# Minibinder variants against a HEPN domain-containing protein from Fluoribacter gormanii

Target sequence: MLLDSLIKMYIVLGGSIIESITKIYLKGKCGKCFDKKSEYLFTKGIIDKKLKDDLNWVWSLRSNIHLYDMPHREYDSTHYARLSVVRCNLALEKLKSCLQEYSDN

Starting binder: EILEEIIEILKESAEVYDKSRDKFSDEENKLLDLIMKYLFKIYELIVDIYKKNGDKDIKKKIFDTILSDLISFLFVLMFVIKEIA

This is the structural model for those sequences.
């Protein structure tokens, strides 16, 4: 379904932005793997556990987009898609705020 | 500049979607409304990073990665709206 593919592409877009932002603000302060970047941010107190989990969720789906599975019933699929878009966007917005605050200090 | 071109494409996408709303179910409209809202928020986020960072390397990374991906997404979005409508 075209809307299903669109949501997958939205998640991939979100992951691309997350990767780019972390590269910009971290400037090679930690390992190249995103798992190491999110762990670094968490252990330094820059992000909390929930944000770390959300970022890893987006990254995992971007890396393996075929694992994104929507319910069969159309309403459940659309509702799940909305929740996925919300989770991705909130993680992105929170990450930008946390990294900006860290960089300003 | 490229940021001005992107906002015009984003506004056009919103207009095309607004004219096509009756072709979608209520649940599909809720999803597309949310996507459009967040695309504008993503644009604002990119502009903020661009303005706050004078480093030419940061600006290059923004254009070579984020903007290309955003533009590609916008064209696919427009295609999806037009094909369903």
């Amino acid at each position: 379904m075209l809307l299903d593919s669109l949501i997958k592409m939205y998640i991939v877009l979100g992951g691309s932005i997350i990767e780019s932002i972390t590269k910009i603000y971290l400037k090679g302060k930690c390992g190249k793997c995103f798992d190491k970047k999110s762990e670094y941010l968490f252990t330094k107190g820059i992000i909390d556990k929930k944000l770390k989990d959300d970022l890893n969720w987006v990254w995992s789906l971007r890396s393996n987009i075929h694992l994104y599975d929507m319910p069969h019933r159309e309403y459940d699929s659309t509702h799940y898609a909305r929740l996925s878009v919300v989770r991705c966007n909130l993680a992105l917005e929170k990450l930008k705020s946390c990294l900006q605050e860290y960089s300003d200090n | 500049e490229i940021l001005e071109e992107i906002i015009e494409i984003l506004k056009e996408s919103a207009e095309v979607y607004d004219k096509s709303r009756d072709k979608f179910s209520d649940e599909e409209n809720k999803l597309l409304d949310l996507i459009m809202k967040y695309l504008f928020k993503i644009y604002e986020l990119i502009v903020d990073i661009y303005k706050k960072n004078g480093d030419k390397d940061i600006k290059k990374k923004i254009f070579d990665t984020i903007l290309s991906d955003l533009i590609s997404f916008l064209f696919v979005l427009m295609f999806v709206i037009k094909e369903i409508a």

All structures and outcomes here were computed by a prediction model, and none was confirmed by experiment.

## Binder helices 2 and 3

I42V/D48M/E83K ranked worse than the starting design, which served as the first baseline. Binder Ile42 had rested against target Tyr10, Ile17 and Leu92, whereas the shorter valine reached only Ile17. Met48 traded a salt bridge with target Lys96 for packing against Lys96 and Gln100, and Lys83 made no lasting contact. Either the thinner packing or the missing charge pair could have been responsible.

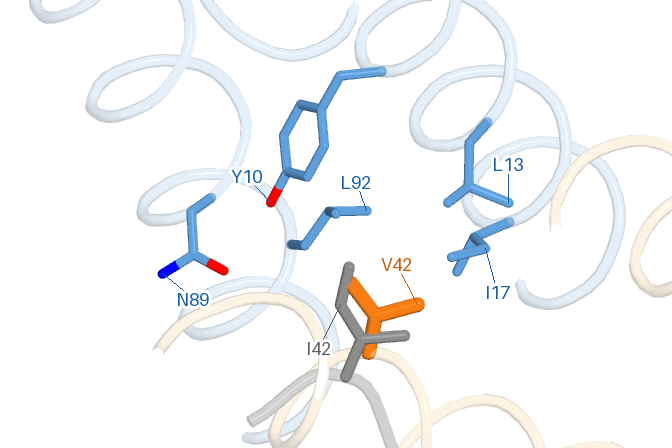
I42V near target Tyr10, Ile17 and Leu92, with the old side chain gray, the new one orange and target residues blue. These views use one predicted model apiece and draw its polar contacts as dashes; the text follows the consensus of the predictions, so the two can differ.

Y38K/I49L/F73R ranked far worse, and the model could not place the binder reliably. In the baseline, binder Tyr38 lay across target Val85, Val86 and Asn89, Ile49 met target Ile21, and Phe73 sat among target Leu6, Met9, Tyr10 and Leu13. Replacing both aromatic rings with charged chains probably suited these largely nonpolar patches poorly.

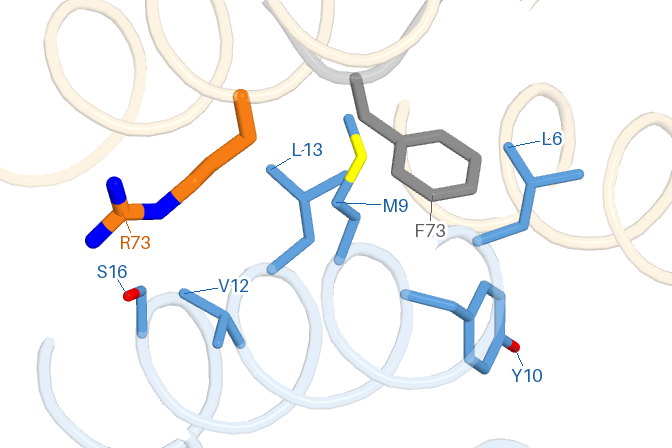
F73R with target Leu6, Met9, Tyr10 and Leu13.

With I42F/D48E/I62V, the design ranked far worse. Binder Phe42 added target Leu13 to its neighbors, Glu48 kept the bridge to target Lys96 while hydrogen bonding to Gln100, and Val62 touched target Ser20. Farther along helix 2, Lys30 and Leu34 came away from target Arg82. The larger ring may have shifted the helix, but the contacts did not clearly explain so large a drop.

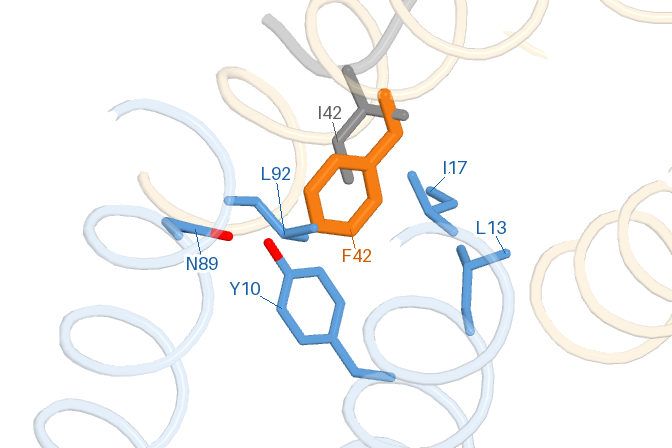
I42F with target Tyr10, Leu13, Ile17 and Leu92.

I66H/F73W/V76M ranked worse. On helix 3, His66 gained a hydrogen bond to target Ser20, Trp73 formed one to the backbone of target Leu6, and Met76 reached Leu6 as well as Met9. Meanwhile, binder Tyr38 lost target Val85 and Val86. Extra bulk on one helix may have disturbed the seating of the other.

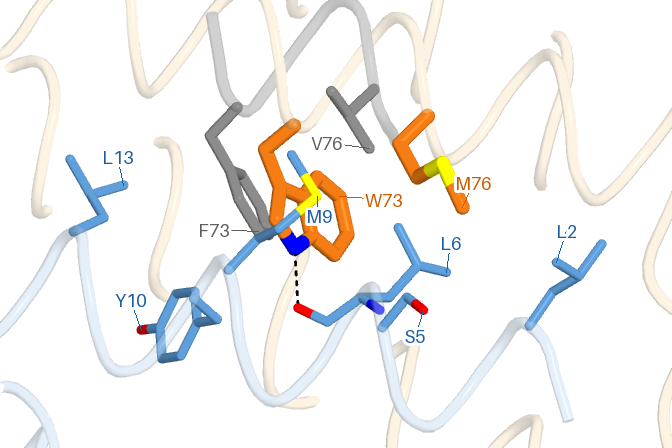
F73W and V76M with target Leu6, Met9, Tyr10 and Leu13.

The variant K41L/V76R/E83A ranked worse. Binder Lys41 had formed a salt bridge with target Glu93, which the uncharged leucine could not replace. Arg76 stayed against target Met9 and hydrogen bonded to Ser5, while Ala83, like the glutamate before it, only grazed target Leu2. The lost bridge was a plausible cause, along with binder Ile42 and Leu45 leaving target Leu92.

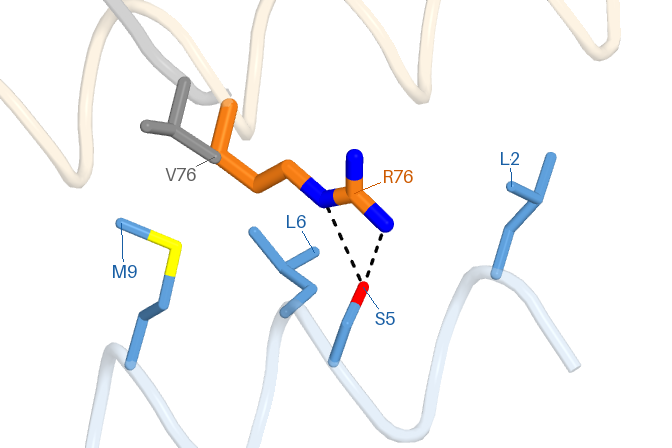
V76R with target Ser5 and Met9.

## Helix 2 and the target surface around Arg82

E27L/L31V/Y38I ranked far worse than the baseline. Leucine at binder position 27 removed a salt bridge to target Arg82. Leu31 had nestled among target Ile7, Thr78, Ala81 and Arg82, but valine touched only Leu3. Ile38 met target Tyr10 and Asn89 while giving up Val85 and Val86. Together, the mutations appeared to loosen this stretch of helix 2.

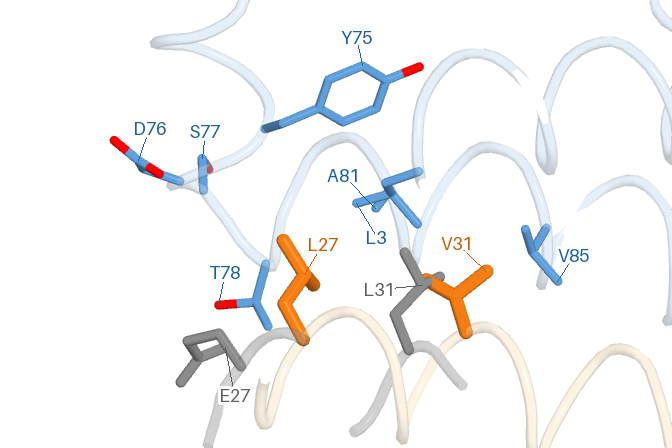
L31V and E27L with target Leu3, Thr78 and Ala81.

For E27D/Y38R/I84T, the ranking was far worse. Asp27 kept the binder's negative charge but lost the bridge to target Arg82 and lay near target Asp76, a like charge. Arg38 left target Val85 and Val86 and paired with Glu93, while binder Lys41 lost that same partner, so the bridge merely moved. Thr84 let go of target Leu2.

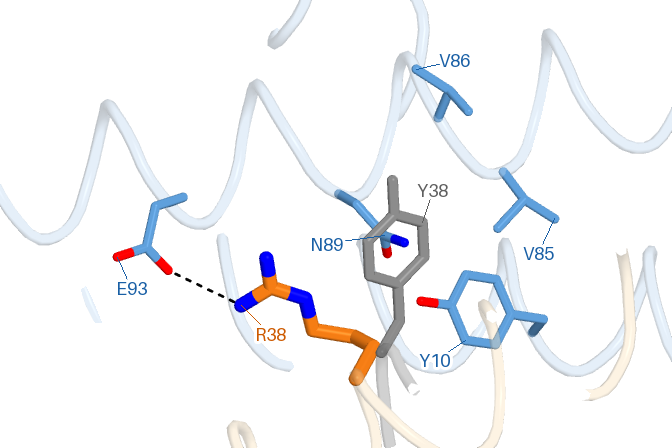
Y38R with target Tyr10, Val85, Val86, Asn89 and Glu93.

I35P/I42L/I66H ranked far worse and yielded no dependable arrangement of the complex. Binder Ile35 had only brushed target Leu6, Ile7 and Val85, but proline lacks the backbone hydrogen bond donor a helix needs and may have distorted helix 2. The mutations at binder positions 42 and 66, both facing target Ile17, could also have contributed.

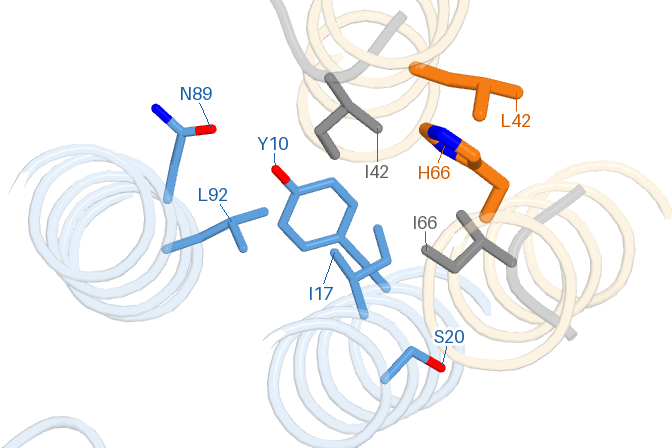
I42L and I66H laid onto the earlier design's pose, with target Tyr10, Ile17, Ser20 and Leu92.

E27F/K41F ranked far worse, leaving the binder's position uncertain. The baseline's Glu27 and Lys41 had paired with target Arg82 and Glu93, respectively. Phenylalanine could sustain neither salt bridge, which suggested that added hydrophobic surface was a poor substitute for matched charges here.

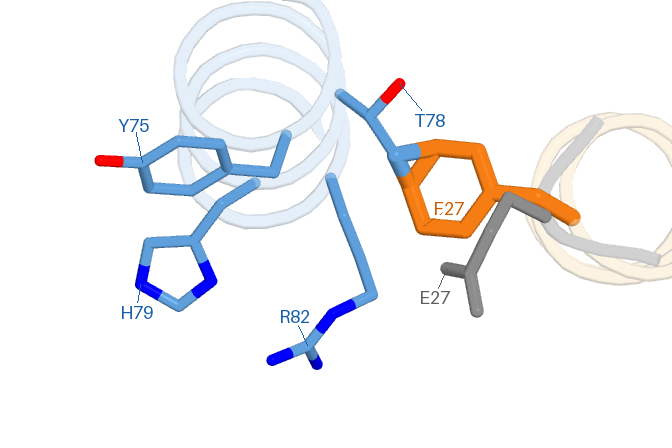
E27F with target Tyr75, Thr78 and Arg82.

The combination I35W/F73L/L77I ranked far worse, with no trustworthy placement. Tryptophan added considerable bulk at binder position 35, while Leu73 and Ile77 reshaped the surface that had covered target Leu6. All the new side chains were hydrophobic, so size and shape were the likelier problem.

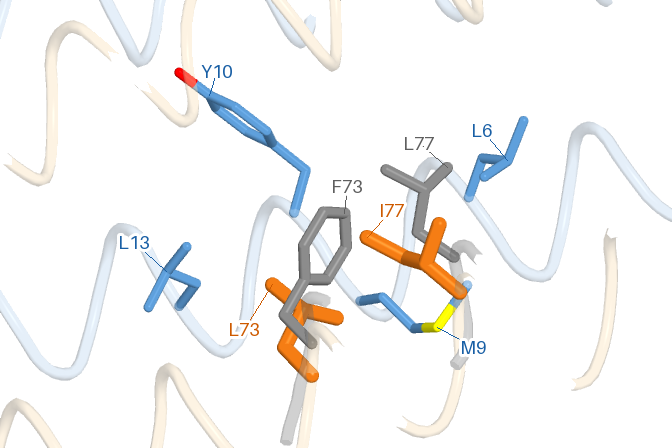
F73L and L77I with target Leu6, Met9, Tyr10 and Leu13.

I35Y/Y38L/N53D ranked far worse, and again the model found no convincing complex. The variant put a ring at binder position 35 and removed the one that had covered target Val85 and Val86. It also charged a binder loop position that had scarcely reached target Tyr25. These effects could not be separated.

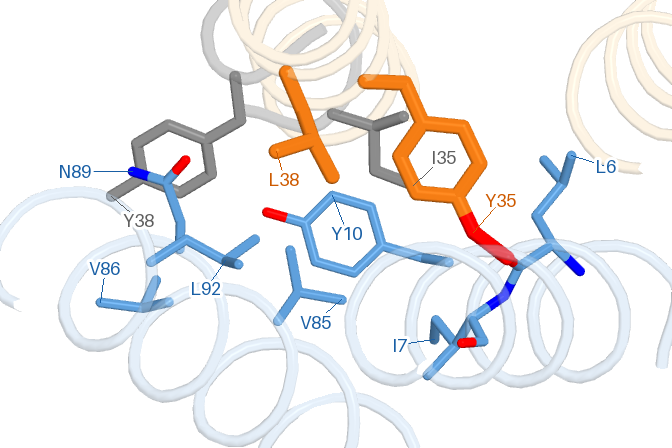
Y38L and I35Y with target Tyr10, Val85, Val86 and Asn89.

## The end of helix 3 and the middle of the interface

I49L/V80Y/I84Q ranked better and became the baseline. Binder Val80 had touched only target Leu2, whereas tyrosine spread across Leu2, Leu3 and Leu6. Leu49 kept target Ile21 and added Ile24. Broader nonpolar coverage plausibly outweighed the loss of target Leu2 by Gln84. I49L had also appeared in Y38K/I49L/F73R, making the two charged replacements likelier causes of that earlier drop.

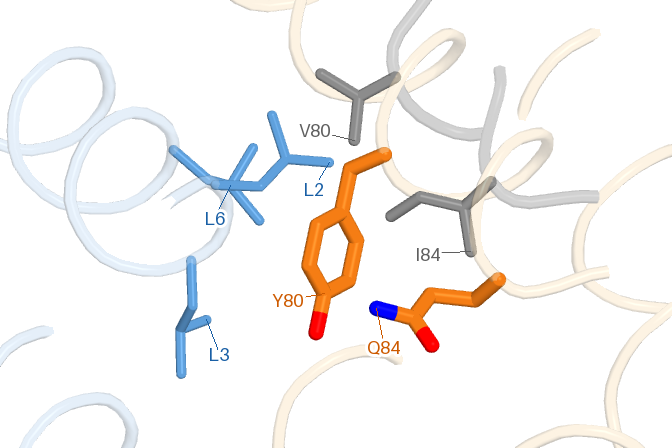
V80Y and I84Q with target Leu2, Leu3 and Leu6.

On this new baseline, I42N/L70F/S72I ranked better and was carried forward. Binder Ile42 had by then been touching only target Ile17. Asparagine kept that contact and added hydrogen bonds to target Tyr10 and Asn89, suggesting that a compact amide suited this partly polar site. Phe70 stayed against target Leu13, and Ile72 settled against target Met9, which serine had only skimmed. No single mutation could be credited.

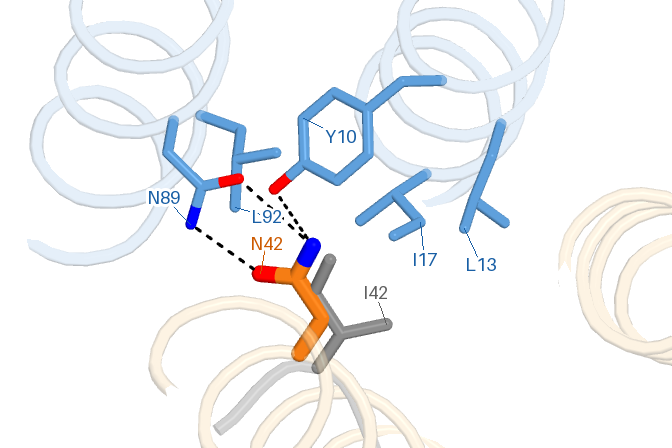
I42N with target Tyr10, Ile17 and Asn89.

K41R/I66A ranked better, and both mutations joined the baseline. Binder Arg41 preserved the salt bridge with target Glu93. Ala66 still met target Ser16 and Ile17 but released Ser20, which gained a hydrogen bond to the backbone of binder Ile62 and packing from Phe63. The small side chain may have let helix 3 sit closer, consistent with the poorer results of both His66 variants.

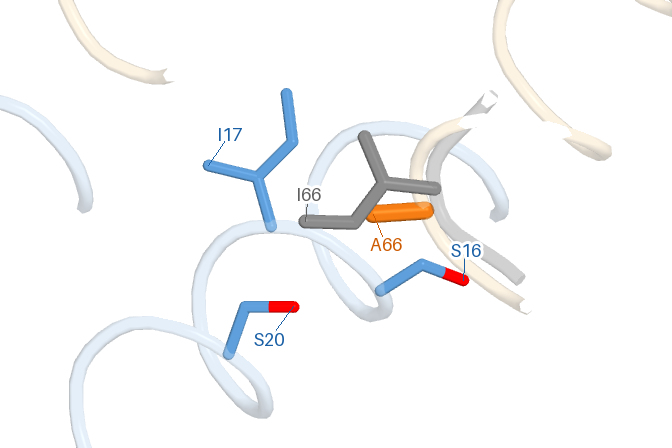
I66A with target Ser16, Ile17 and Ser20.

Against that baseline, L45Y/I62V/F73L ranked worse. Binder Tyr45 met the same target residues as leucine had, Ile21 and Lys96. The smaller Val62 lost target Lys23, and Leu73 lost target Leu6. The bridge from binder Arg41 to target Glu93 also disappeared, so the decline may have reflected small losses on both helices.

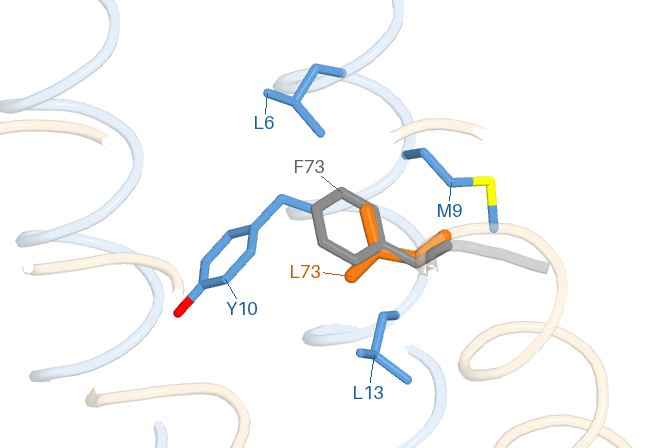
F73L with target Leu6, Met9, Tyr10 and Leu13.

## Helix 2 opposite target Tyr10 and Glu93

Y38D/L39F ranked far worse and could not be positioned with confidence. Aspartate replaced the binder ring lying on target Val85, Val86 and Asn89 with a short, charged group. Phenylalanine enlarged binder position 39, where leucine had already reached target Tyr10. Lost coverage and crowding were both possible explanations.

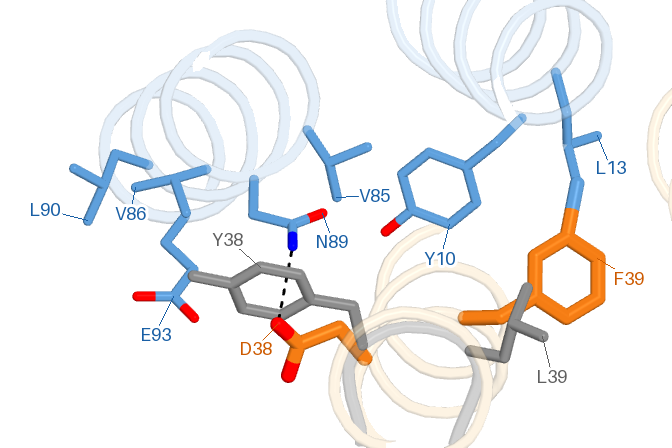
Y38D and L39F with target Tyr10, Val85, Val86 and Asn89.

With I35L/L45Y/L77S, the ranking was far worse and the placement unreliable. Binder Ile35 had been in contact with target Tyr10 and Val85, and leucine altered its branching. Serine removed the nonpolar side chain that had met target Leu6. L45Y had been part of a milder decline earlier, which cast more suspicion on the other mutations.

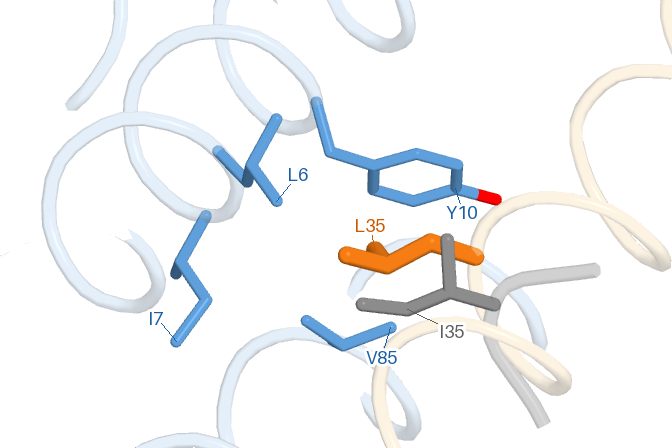
I35L with target Tyr10 and Val85.

Y38D/R41D/L49I ranked worse. Binder Asp38 hydrogen bonded to target Tyr10 but lost Val85 and Val86. Both new aspartates lay near target Glu93, probably turning the attraction supplied by Arg41 into repulsion. Returning binder position 49 to isoleucine kept target Ile21 but gave up Tyr25 and Lys96.

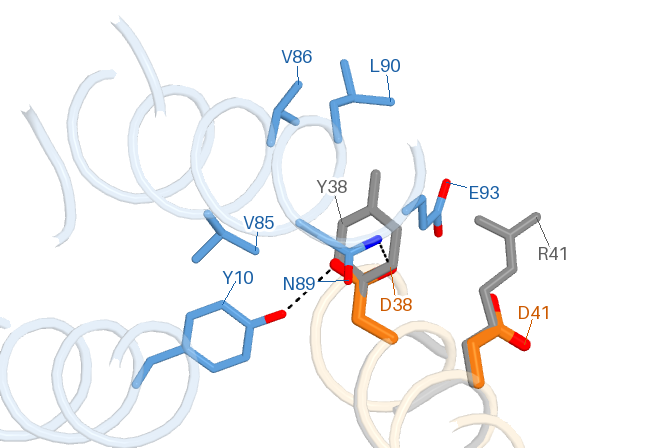
Y38D and R41D with target Tyr10, Val85, Asn89 and Glu93.

N42H/E83R ranked far worse. Binder His42 retained the hydrogen bonds to target Tyr10 and Asn89 and added packing against Tyr10 and Leu92, while Arg83 reached target Leu2. However, binder Tyr38 came off target Val85 and Val86. As with Phe42, a ring here may have displaced helix 2, though the contacts alone did not account for the size of the decline.

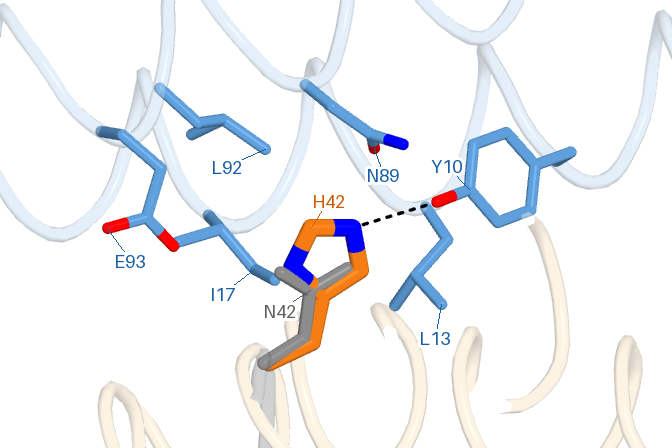
N42H with target Tyr10, Ile17, Asn89 and Leu92.

## The whole interface

The best design carried K41R/I42N/I49L/I66A/L70F/S72I/V80Y/I84Q. It ranked far better than the start, and its interface was predicted with confidence.

Final binder: EILEEIIEILKESAEVYDKSRDKFSDEENKLLDLIMKYLFRNYELIVDLYKKNGDKDIKKKIFDTALSDFIIFLFVLMFYIKEQA

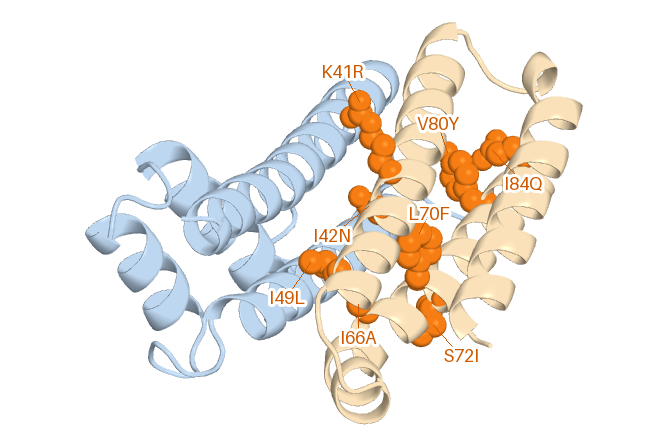
The final complex, with the target pale blue, the binder pale orange and side chains that differ from the start as orange spheres.

The predictions favored broad nonpolar coverage from both binder helices, although every mutation was tested alongside others. On helix 2, Leu31 and Ile35 met the target surface running from Thr78 to Val85, Tyr38 covered target Val85, Val86 and Asn89, and Leu45 and Leu49 lay against target Ile21. On helix 3, Phe73, Leu77 and Tyr80 covered the target's hydrophobic N-terminal region around Leu6. Every variant that replaced binder Ile35, Tyr38 or Phe73 ranked worse.

Polar groups were favored where they had matching partners: a compact amide at binder position 42 for target Tyr10 and Asn89, a positive charge at 41 for target Glu93, and an acid at 48 for target Lys96. A small side chain appeared to suit binder position 66, opposite target Ser16 and Ile17.

The predictions argued against rings at binder positions 35, 42 and 66, proline within helix 2, charges in place of Tyr38 or Phe73, and acids near target Glu93. Extra contacts at a mutated position were not enough when they came with lost packing elsewhere.